# Editing a minibinder against a Zymomonas Fis-family regulator

The target is a Fis-family transcriptional regulator from Zymomonas, possibly a single domain of it.

Target sequence: MGNIKKTTEITLPLHLGGGKVAVPEHGLADAMEAHLLYYFAVFGESLPPDGLWEHILGEVEKPLLKVALRAVGGNRIKAAKLLGINRNTLRQKCLNRHVDPDNL

Starting binder: MSKKERLARELSKYFPVSLAYLALIVILHQLAEKASGEEKEEFEKEKEETMKKYIKTGKKIDKIVEKYKAA

Predicted structure:
């Protein structure tokens, strides 16, 4: 009998129709897919407005950069390591997403 | 532009933001689990703030979806 595993899941409401989903440590992709499927279903036989790729990536990347940089006090080397990208990539993403590491 | 098209464009503004909050909540949860001390407290604080934004944005999306389906 092992110890009761401490919960690492987050229970989040599915805003598009109610209900809740458990989002385990490794379940982000499934949760995102569920939200996307519901979003597409809203339009029935039509499709959502175009530009979806860049719009979603832009909205996700910007706060991810900001939070990571805040957590390490603006230290680019630590932020790049935390994010798993090289420093040049980090610099370019901050420029593209209008994130100033010195003014978070 | 039709009412339905206007509402679809409005949804396209808020849905990606909601999805971003979802991703961020999960990421902050994982970061907080691995952190300790002040760093952990900061991640937990950011997670709680993001959860509030996620819920608020979701309620707005639900209202727009309701109008879209009625249009």
């Amino acid at each position: 009998m092992g110890n009761i595993k401490k919960t690492t899941e987050i229970t989040l409401p599915l805003h598009l129709g109610g209900g809740k989903v458990a989002v385990p440590e490794h379940g982000l992709a499934d949760a995102m897919e569920a939200h996307l499927l519901y979003y597409f279903a809203v339009f029935g036989e039509s499709l959502p407005p175009d530009g979806l790729w860049e719009h979603i990536l832009g909205e996700v990347e910007k706060p991810l950069l900001k939070v990571a940089l805040r957590a390490v006090g603006g230290n680019r080397i630590k932020a790049a390591k935390l994010l798993g990208i090289n420093r040049n990539t980090l610099r370019q993403k901050c420029l593209n997403r209008h994130v100033d590491p010195d003014n978070l | 532009m039709s009412k339905k098209e206007r509402l679809a464009r409005e949804l396209s503004k808020y849905f990606p933001v909601s999805l971003a909050y979802l991703a961020l909540i999960v990421i902050l949860h994982q970061l907080a689990e691995k952190a300790s001390g002040e760093e952990k407290e900061e991640f937990e604080k950011e997670k709680e703030e993001t959860m509030k934004k996620y819920i608020k944005t979701g309620k707005k999306i639900d209202k727009i979806v309701e109008k879209y389906k009625a249009a």

All structures and binding outcomes described here are computational predictions, not measurements.

## 1. Candidate L11V+F15V+Y54T

L11V+F15V+Y54T is predicted to be very harmful, so the starting binder remains the working design. Binder Phe15 originally rests against target Leu16, His35, Leu36 and Tyr39, with binder Leu11 grazing the surface nearby. Binder Tyr54 hydrogen-bonds to the target's His35 and Pro13 backbone. With all three side chains shortened, the binder cannot be placed reliably, and this candidate alone cannot show which edit matters.

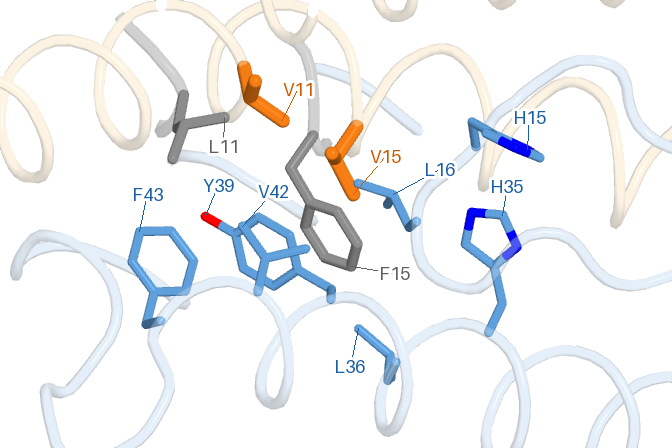
F15V and L11V near target His35, Leu36, Tyr39 and Phe43, with old side chains in gray, new ones in orange and target residues in blue. These views use one predicted model apiece and draw its polar contacts as dashes; the text goes by what most predictions agree on, which may be fewer bonds.

## 2. Candidate L24F+I27A

L24F+I27A comes out far behind in the prediction and is dropped. Binder Leu24 and Ile27 only brush target Pro63 and Leu64, respectively, yet no dependable complex emerges once they change. The ring may crowd the target helix, or alanine may leave a gap in the hydrophobic surface.

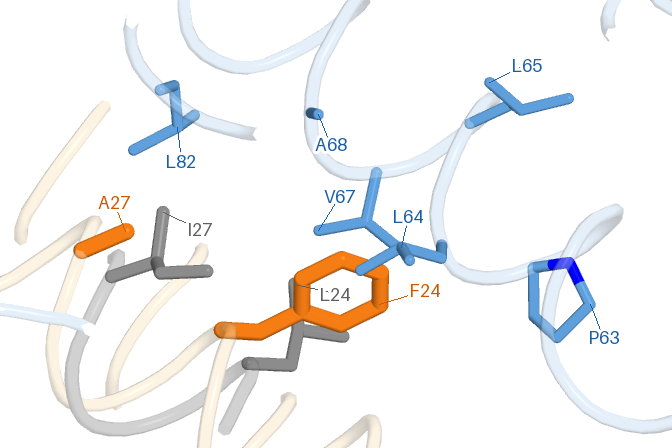
L24F and I27A beside target Pro63, Leu64, Val67 and Leu82.

## 3. Candidate V26L+E46D+D62T

With V26L+E46D+D62T the modelled interface deteriorates, and the edits are set aside. Binder Val26 contacts target Val23 and Leu28, whereas leucine keeps only Leu28. The shorter Asp46 loses the binder's salt bridge to target Arg70, and Thr62 gives up the contact with target His15. The binder also shifts, separating its Ala23 from target Leu28. Any of these losses could contribute.

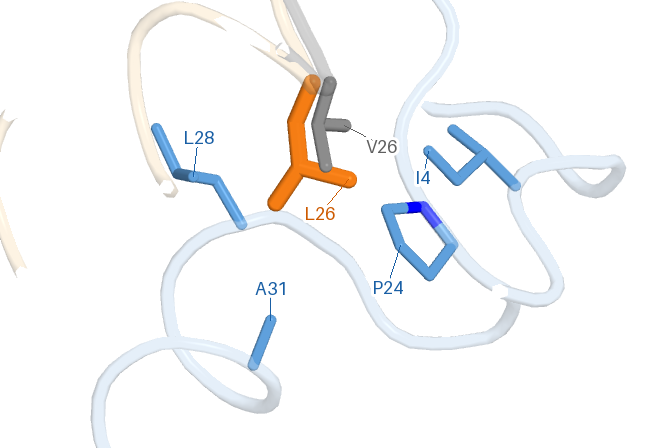
V26L near target Pro24, Leu28 and Ala31, with the old binder superimposed on the new pose.

## 4. Candidate Y54T

Y54T alone is predicted to be harmless, but brings no gain and is not kept. The binder loses its hydrogen bonds to the target's His35 and Pro13 backbone, and threonine leans on target Leu14 instead. Those bonds appear dispensable, which points toward L11V, F15V or the combination as the trouble in candidate 1.

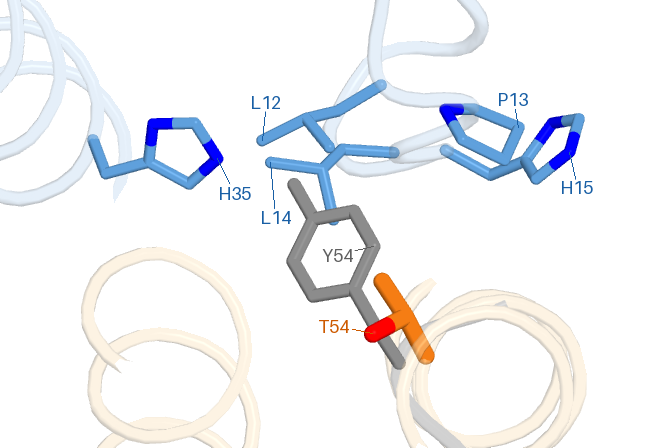
Y54T beside target Pro13, Leu14 and His35.

## 5. Candidate Y54F

Y54F comes out level in the prediction, leaving the working design unchanged. The ring still lies against target Pro13, but without a hydroxyl it cannot make tyrosine's hydrogen bonds. Elsewhere, binder His29 gains a hydrogen bond to target Thr8, while binder Leu22 and Ile25 leave target Leu12. Again the tyrosine's bonds seem to add little, perhaps because water can satisfy the same groups.

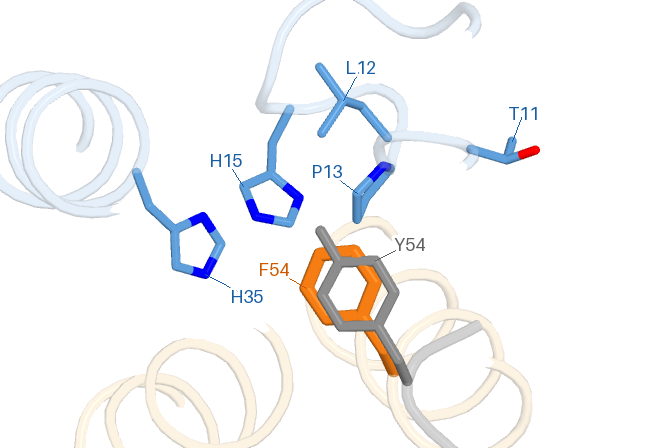
Y54F beside target Pro13, His15 and His35.

## 6. Candidate E39A

E39A is predicted to be helpful and enters the working design. Binder residue 39 only skims target Ala71, before and after, so its own contacts do not explain the gain. Binder Glu42 now reaches that alanine, and binder Lys47 hydrogen-bonds to target Thr8, although some contact with target Leu12 and Glu59 disappears. Removing a charge beside a nonpolar spot may help the binder's second helix settle.

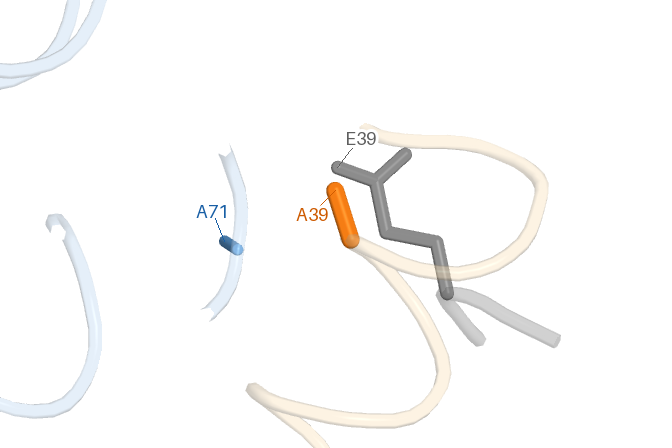
E39A next to target Ala71.

## 7. Candidate F15K+E46R

F15K+E46R is expected to give a much weaker binder and is discarded. In the working design, Phe15 nestles against target His35, Leu36 and Tyr39, and Glu46 lies against target Val67. The edited binder has no trustworthy placement. Burying lysine's charge in the ring's place would probably be costly, and arginine could repel target Arg70, but the two effects are not separated.

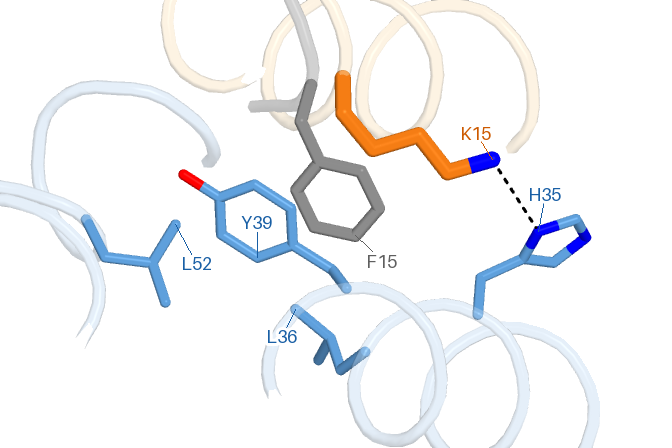
F15K among target His35, Leu36, Tyr39 and Leu52.

## 8. Candidate F43H

F43H comes out behind in the prediction, so phenylalanine stays. Binder Phe43 covers target Val67, Ala71 and Leu82, whereas histidine finds no lasting partner. The binder moves, gaining contacts around its Phe15 and Pro16 but losing those of its Leu24 and Ile27 with target Pro63 and Leu64. This single edit suggests that a smaller, polar ring poorly suits the hydrophobic patch.

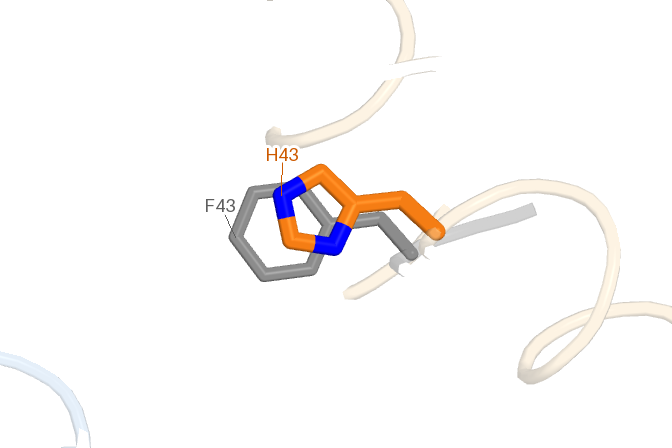
F43H with the old binder superimposed on the new pose and no target residue near enough to draw.

## 9. Candidate A20Y+V26L+E44Y

The modelled interface deteriorates sharply with A20Y+V26L+E44Y, and none of the edits is kept. Beforehand, binder Ala20 sits against target Glu59, binder Val26 meets target Val23, Pro24 and Leu28, and binder Glu44 has no consistent contact. No credible complex remains to inspect. Crowding at position 20 or 26 is plausible; V26L also appears in candidate 3, but there too it comes with other edits.

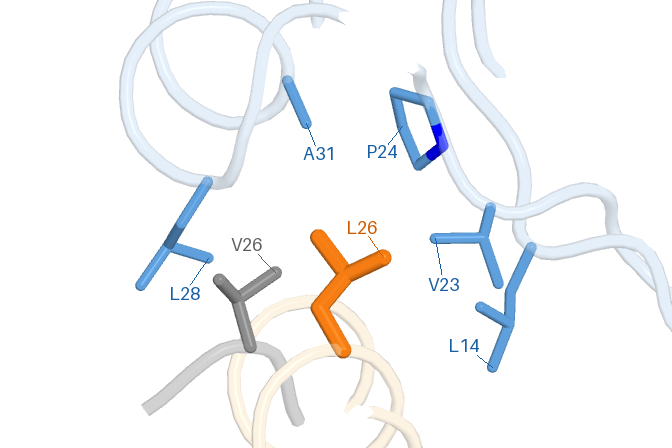
V26L among target Val23, Pro24, Leu28 and Ala31.

## 10. Candidate P16H+G58L

P16H+G58L is predicted to be strongly harmful and is rejected. Histidine retains binder Pro16's partners, target Leu52, His55 and Ile56, while binder Leu58 just grazes target His35. Contacts rearrange elsewhere: binder Lys47 and Met51 leave target Thr8, and binder Ser12 gains a hydrogen bond to target Tyr39. These mixed changes do not readily account for so large a setback.

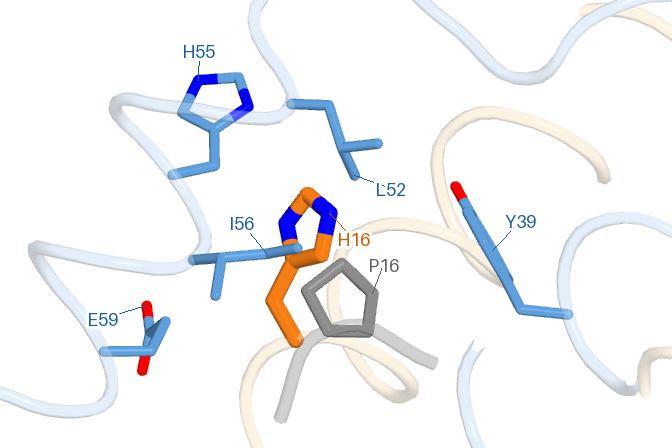
P16H facing target Leu52, His55 and Ile56.

## 11. Candidate Y21R+K47Q

Y21R+K47Q comes out ahead in the prediction, and both edits join E39A in the working design. Neither new side chain holds a consistent target contact, and glutamine even forfeits Lys47's hydrogen bond to target Thr8. Binder Ala23 and Gln30 pick up target Met32 and Glu25, respectively, while contacts with target Leu64 and Thr11 lapse. The benefit may be indirect and cannot be assigned to either edit.

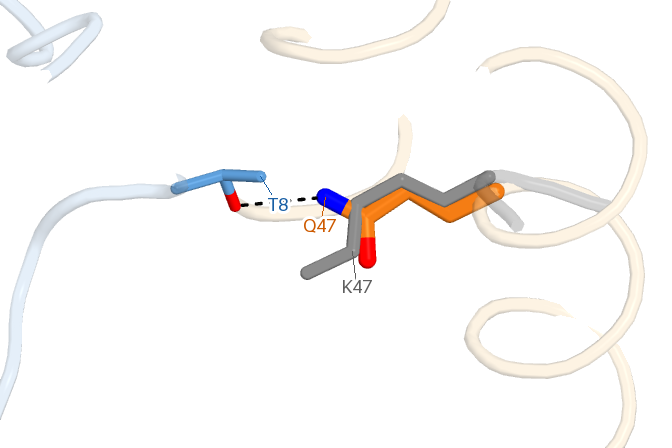
K47Q next to target Thr8.

## 12. Candidate L22F

The L22F candidate is expected to be a weaker binder, so leucine is retained. Binder Leu22 fits against target Ala31, Met32 and His35. Phenylalanine adds target Ile10 and Leu28 but loses Met32, and the neighboring binder Ala23 loses its own contact with Leu28. The ring seems to reach farther at the expense of the fit along this target helix.

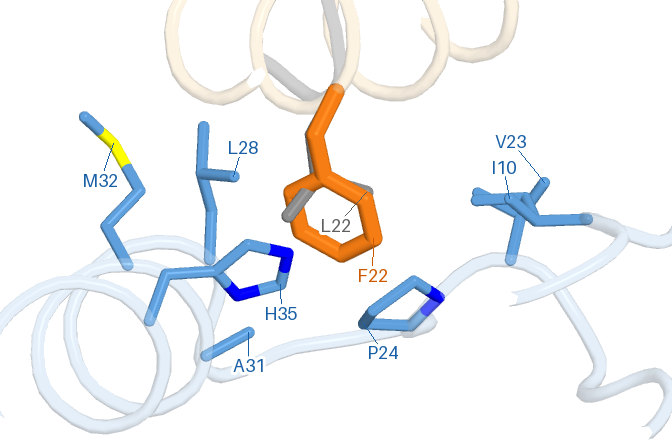
L22F among target Ile10, Leu28, Ala31, Met32 and His35.

## 13. Candidate P16A+A39I+G58L

P16A+A39I+G58L falls far behind in the prediction and goes no further. Binder Ala16 keeps target His55 and Ile56 but not Leu52, and binder Ile39 loses target Ala71. Binder Leu58 gains packing against target Pro13 and His15, yet contacts elsewhere with target Val60, Val67 and Arg70 are lost. G58L is shared with candidate 10, but both candidates also replace Pro16, leaving the cause unresolved.

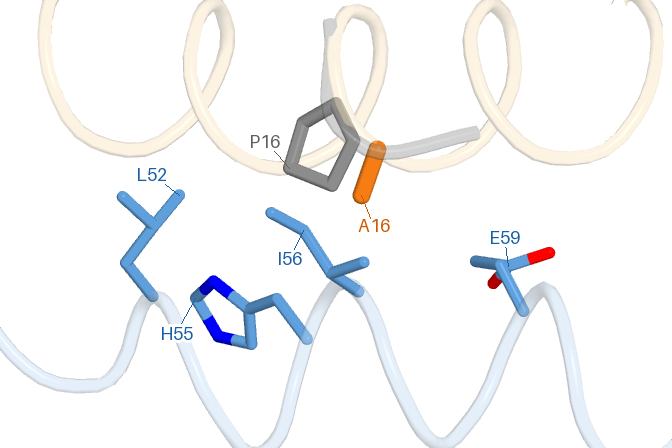
P16A facing target Leu52, His55, Ile56 and Glu59.

## 14. Candidate P16F+M51Q+V65L

P16F+M51Q+V65L is predicted to be very harmful, and the working design stands. Its Pro16 fits against target Leu52, His55 and Ile56, its Met51 brushes target Ile10, and its Val65 meets target Tyr38. After the edits, the binder's position is too uncertain to read contacts from. Phenylalanine may be too bulky for proline's site, though the other edits could share the blame.

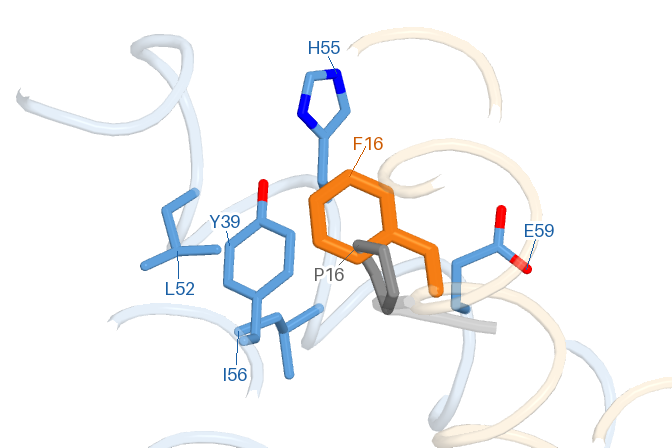
P16F near target Tyr39, Leu52, His55 and Ile56.

## 15. Candidate E42I+I61L

With E42I+I61L the modelled interface neither improves nor deteriorates, and the pair is not adopted. Binder Ile42 contacts target Arg70 and Ala71 just as glutamate does, suggesting that the charge is optional. Binder residue 61 trades target His15 for a light touch on Leu16. New contacts between binder Glu33 and target Thr7 and Thr8 may offset losses such as binder Tyr54's hydrogen bond to target His35.

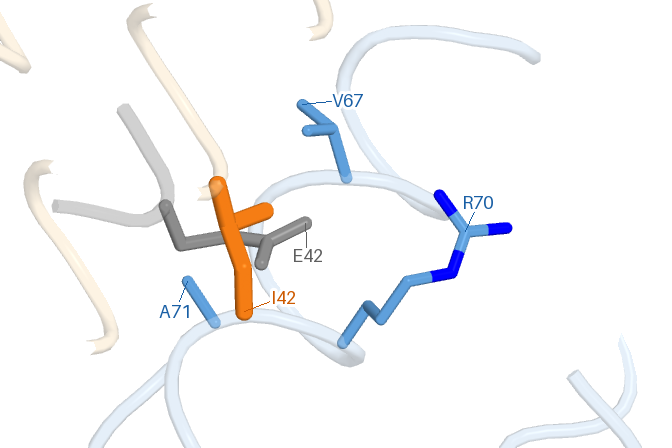
E42I beside target Val67, Arg70 and Ala71.

## 16. Candidate F15Y+L22V

A much weaker binder is expected from F15Y+L22V, so both edits are dropped. Binder Tyr15 hydrogen-bonds to target His15 and reaches Tyr38, but no longer touches target Leu36. The shorter binder Val22 keeps target Met32 while losing Ala31 and His35. Binder Leu11 also leaves target Tyr39 and Phe43. The new hydrogen bond apparently cannot make up for the combined loss of packing.

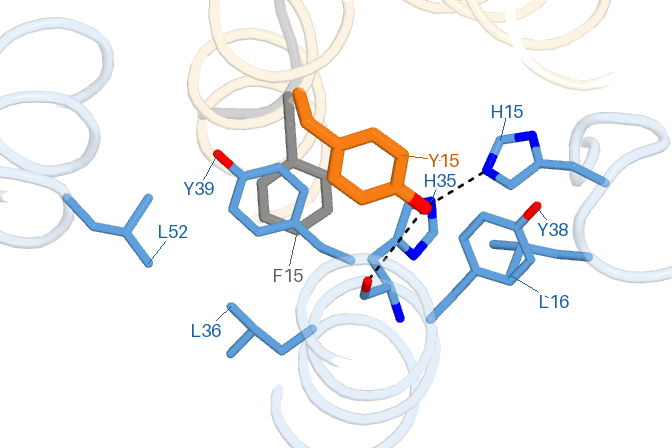
F15Y among target His15, His35, Leu36, Tyr38 and Tyr39.

## 17. Candidate Y14E+L28Y+T57I

The modelled interface improves with Y14E+L28Y+T57I, and all three edits enter the working design. Binder Tyr28 takes over leucine's contact with target Val67, while binder positions 14 and 57 have no regular target partner before or after. Binder Phe43 gains target Ala68, though some contacts fade elsewhere. Tyrosine may complement the hydrophobic patch, or the other edits may stabilize the binder's helices; the contacts do not settle which.

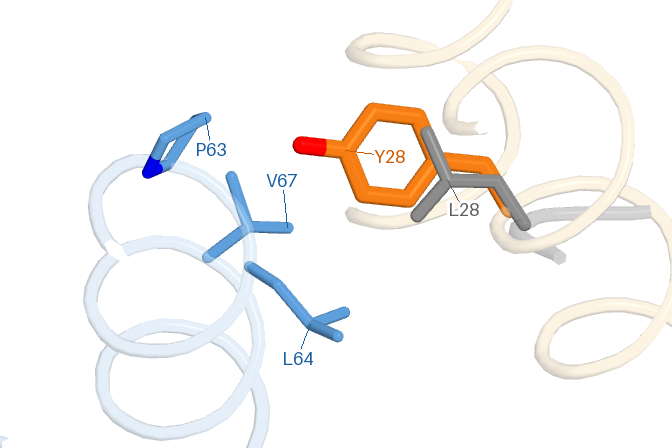
L28Y beside target Pro63, Leu64 and Val67.

## 18. Candidate K13E

K13E is predicted to be harmless but no better, and is not carried forward. Lysine and glutamate alike only graze target His55, and binder Ala23 regains target Met32. Tolerance of a charge reversal suggests a largely solvent-exposed position at the rim of the interface.

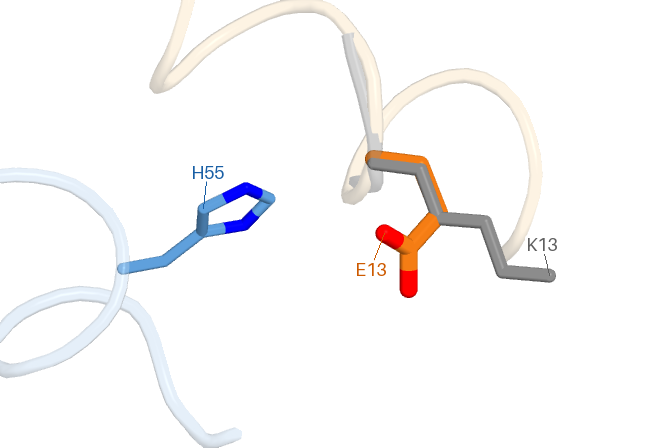
K13E next to target His55.

## The final design and what the target favors

The best design is candidate 17, which carries Y14E+Y21R+L28Y+E39A+K47Q+T57I and comes out far ahead of the starting binder in the prediction.

Final binder: MSKKERLARELSKEFPVSLARLALIVIYHQLAEKASGEAKEEFEKEQEETMKKYIKIGKKIDKIVEKYKAA

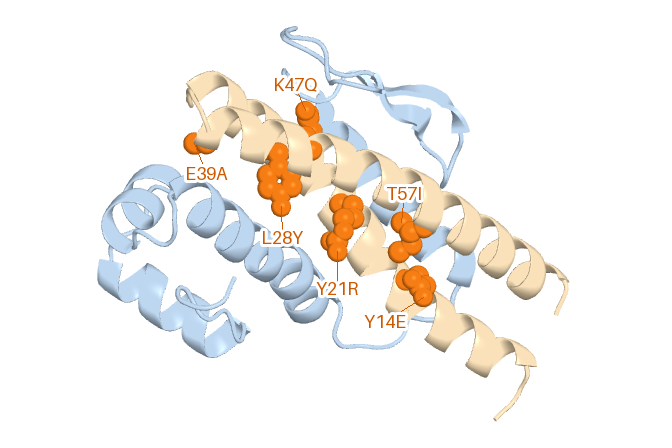
The whole final complex, with the target in pale blue, the binder in pale orange and side chains that differ from the start as orange spheres.

In the confidently predicted final complex, the binder's first helix carries much of the interface. Its Phe15, Leu19 and Leu22 cover the target surface formed by Met32, His35, Leu36 and Tyr39, while its Pro16 and Ala20 lie along target His55, Ile56, Glu59 and Val60. The predictions favor leucine at binder position 22. They also favor keeping phenylalanine at 15, proline at 16, alanine at 20 and valine at 26, although that evidence comes from combined edits.

Another hydrophobic patch, target Leu64, Val67, Ala68, Ala71 and Leu82, receives binder Leu24, Ile27, Tyr28, Ala39 and Phe43. Here single edits show that the predictions favor phenylalanine over histidine at 43 and alanine over glutamate at 39.

Polar contacts appear more negotiable. Binder Tyr54's hydrogen bonds and the charges at binder positions 13 and 42 can change at little predicted cost. Binder Arg21 forms a salt bridge with target Glu59 in the final model, but the bridge is absent when arginine first appears, so its value is uncertain.

Overall, the predictions favor preserving the close-fitting hydrophobic center and editing around its edge. They argue against putting polar groups into that center, resizing its side chains, or assuming that an added contact or hydrogen bond makes a better design.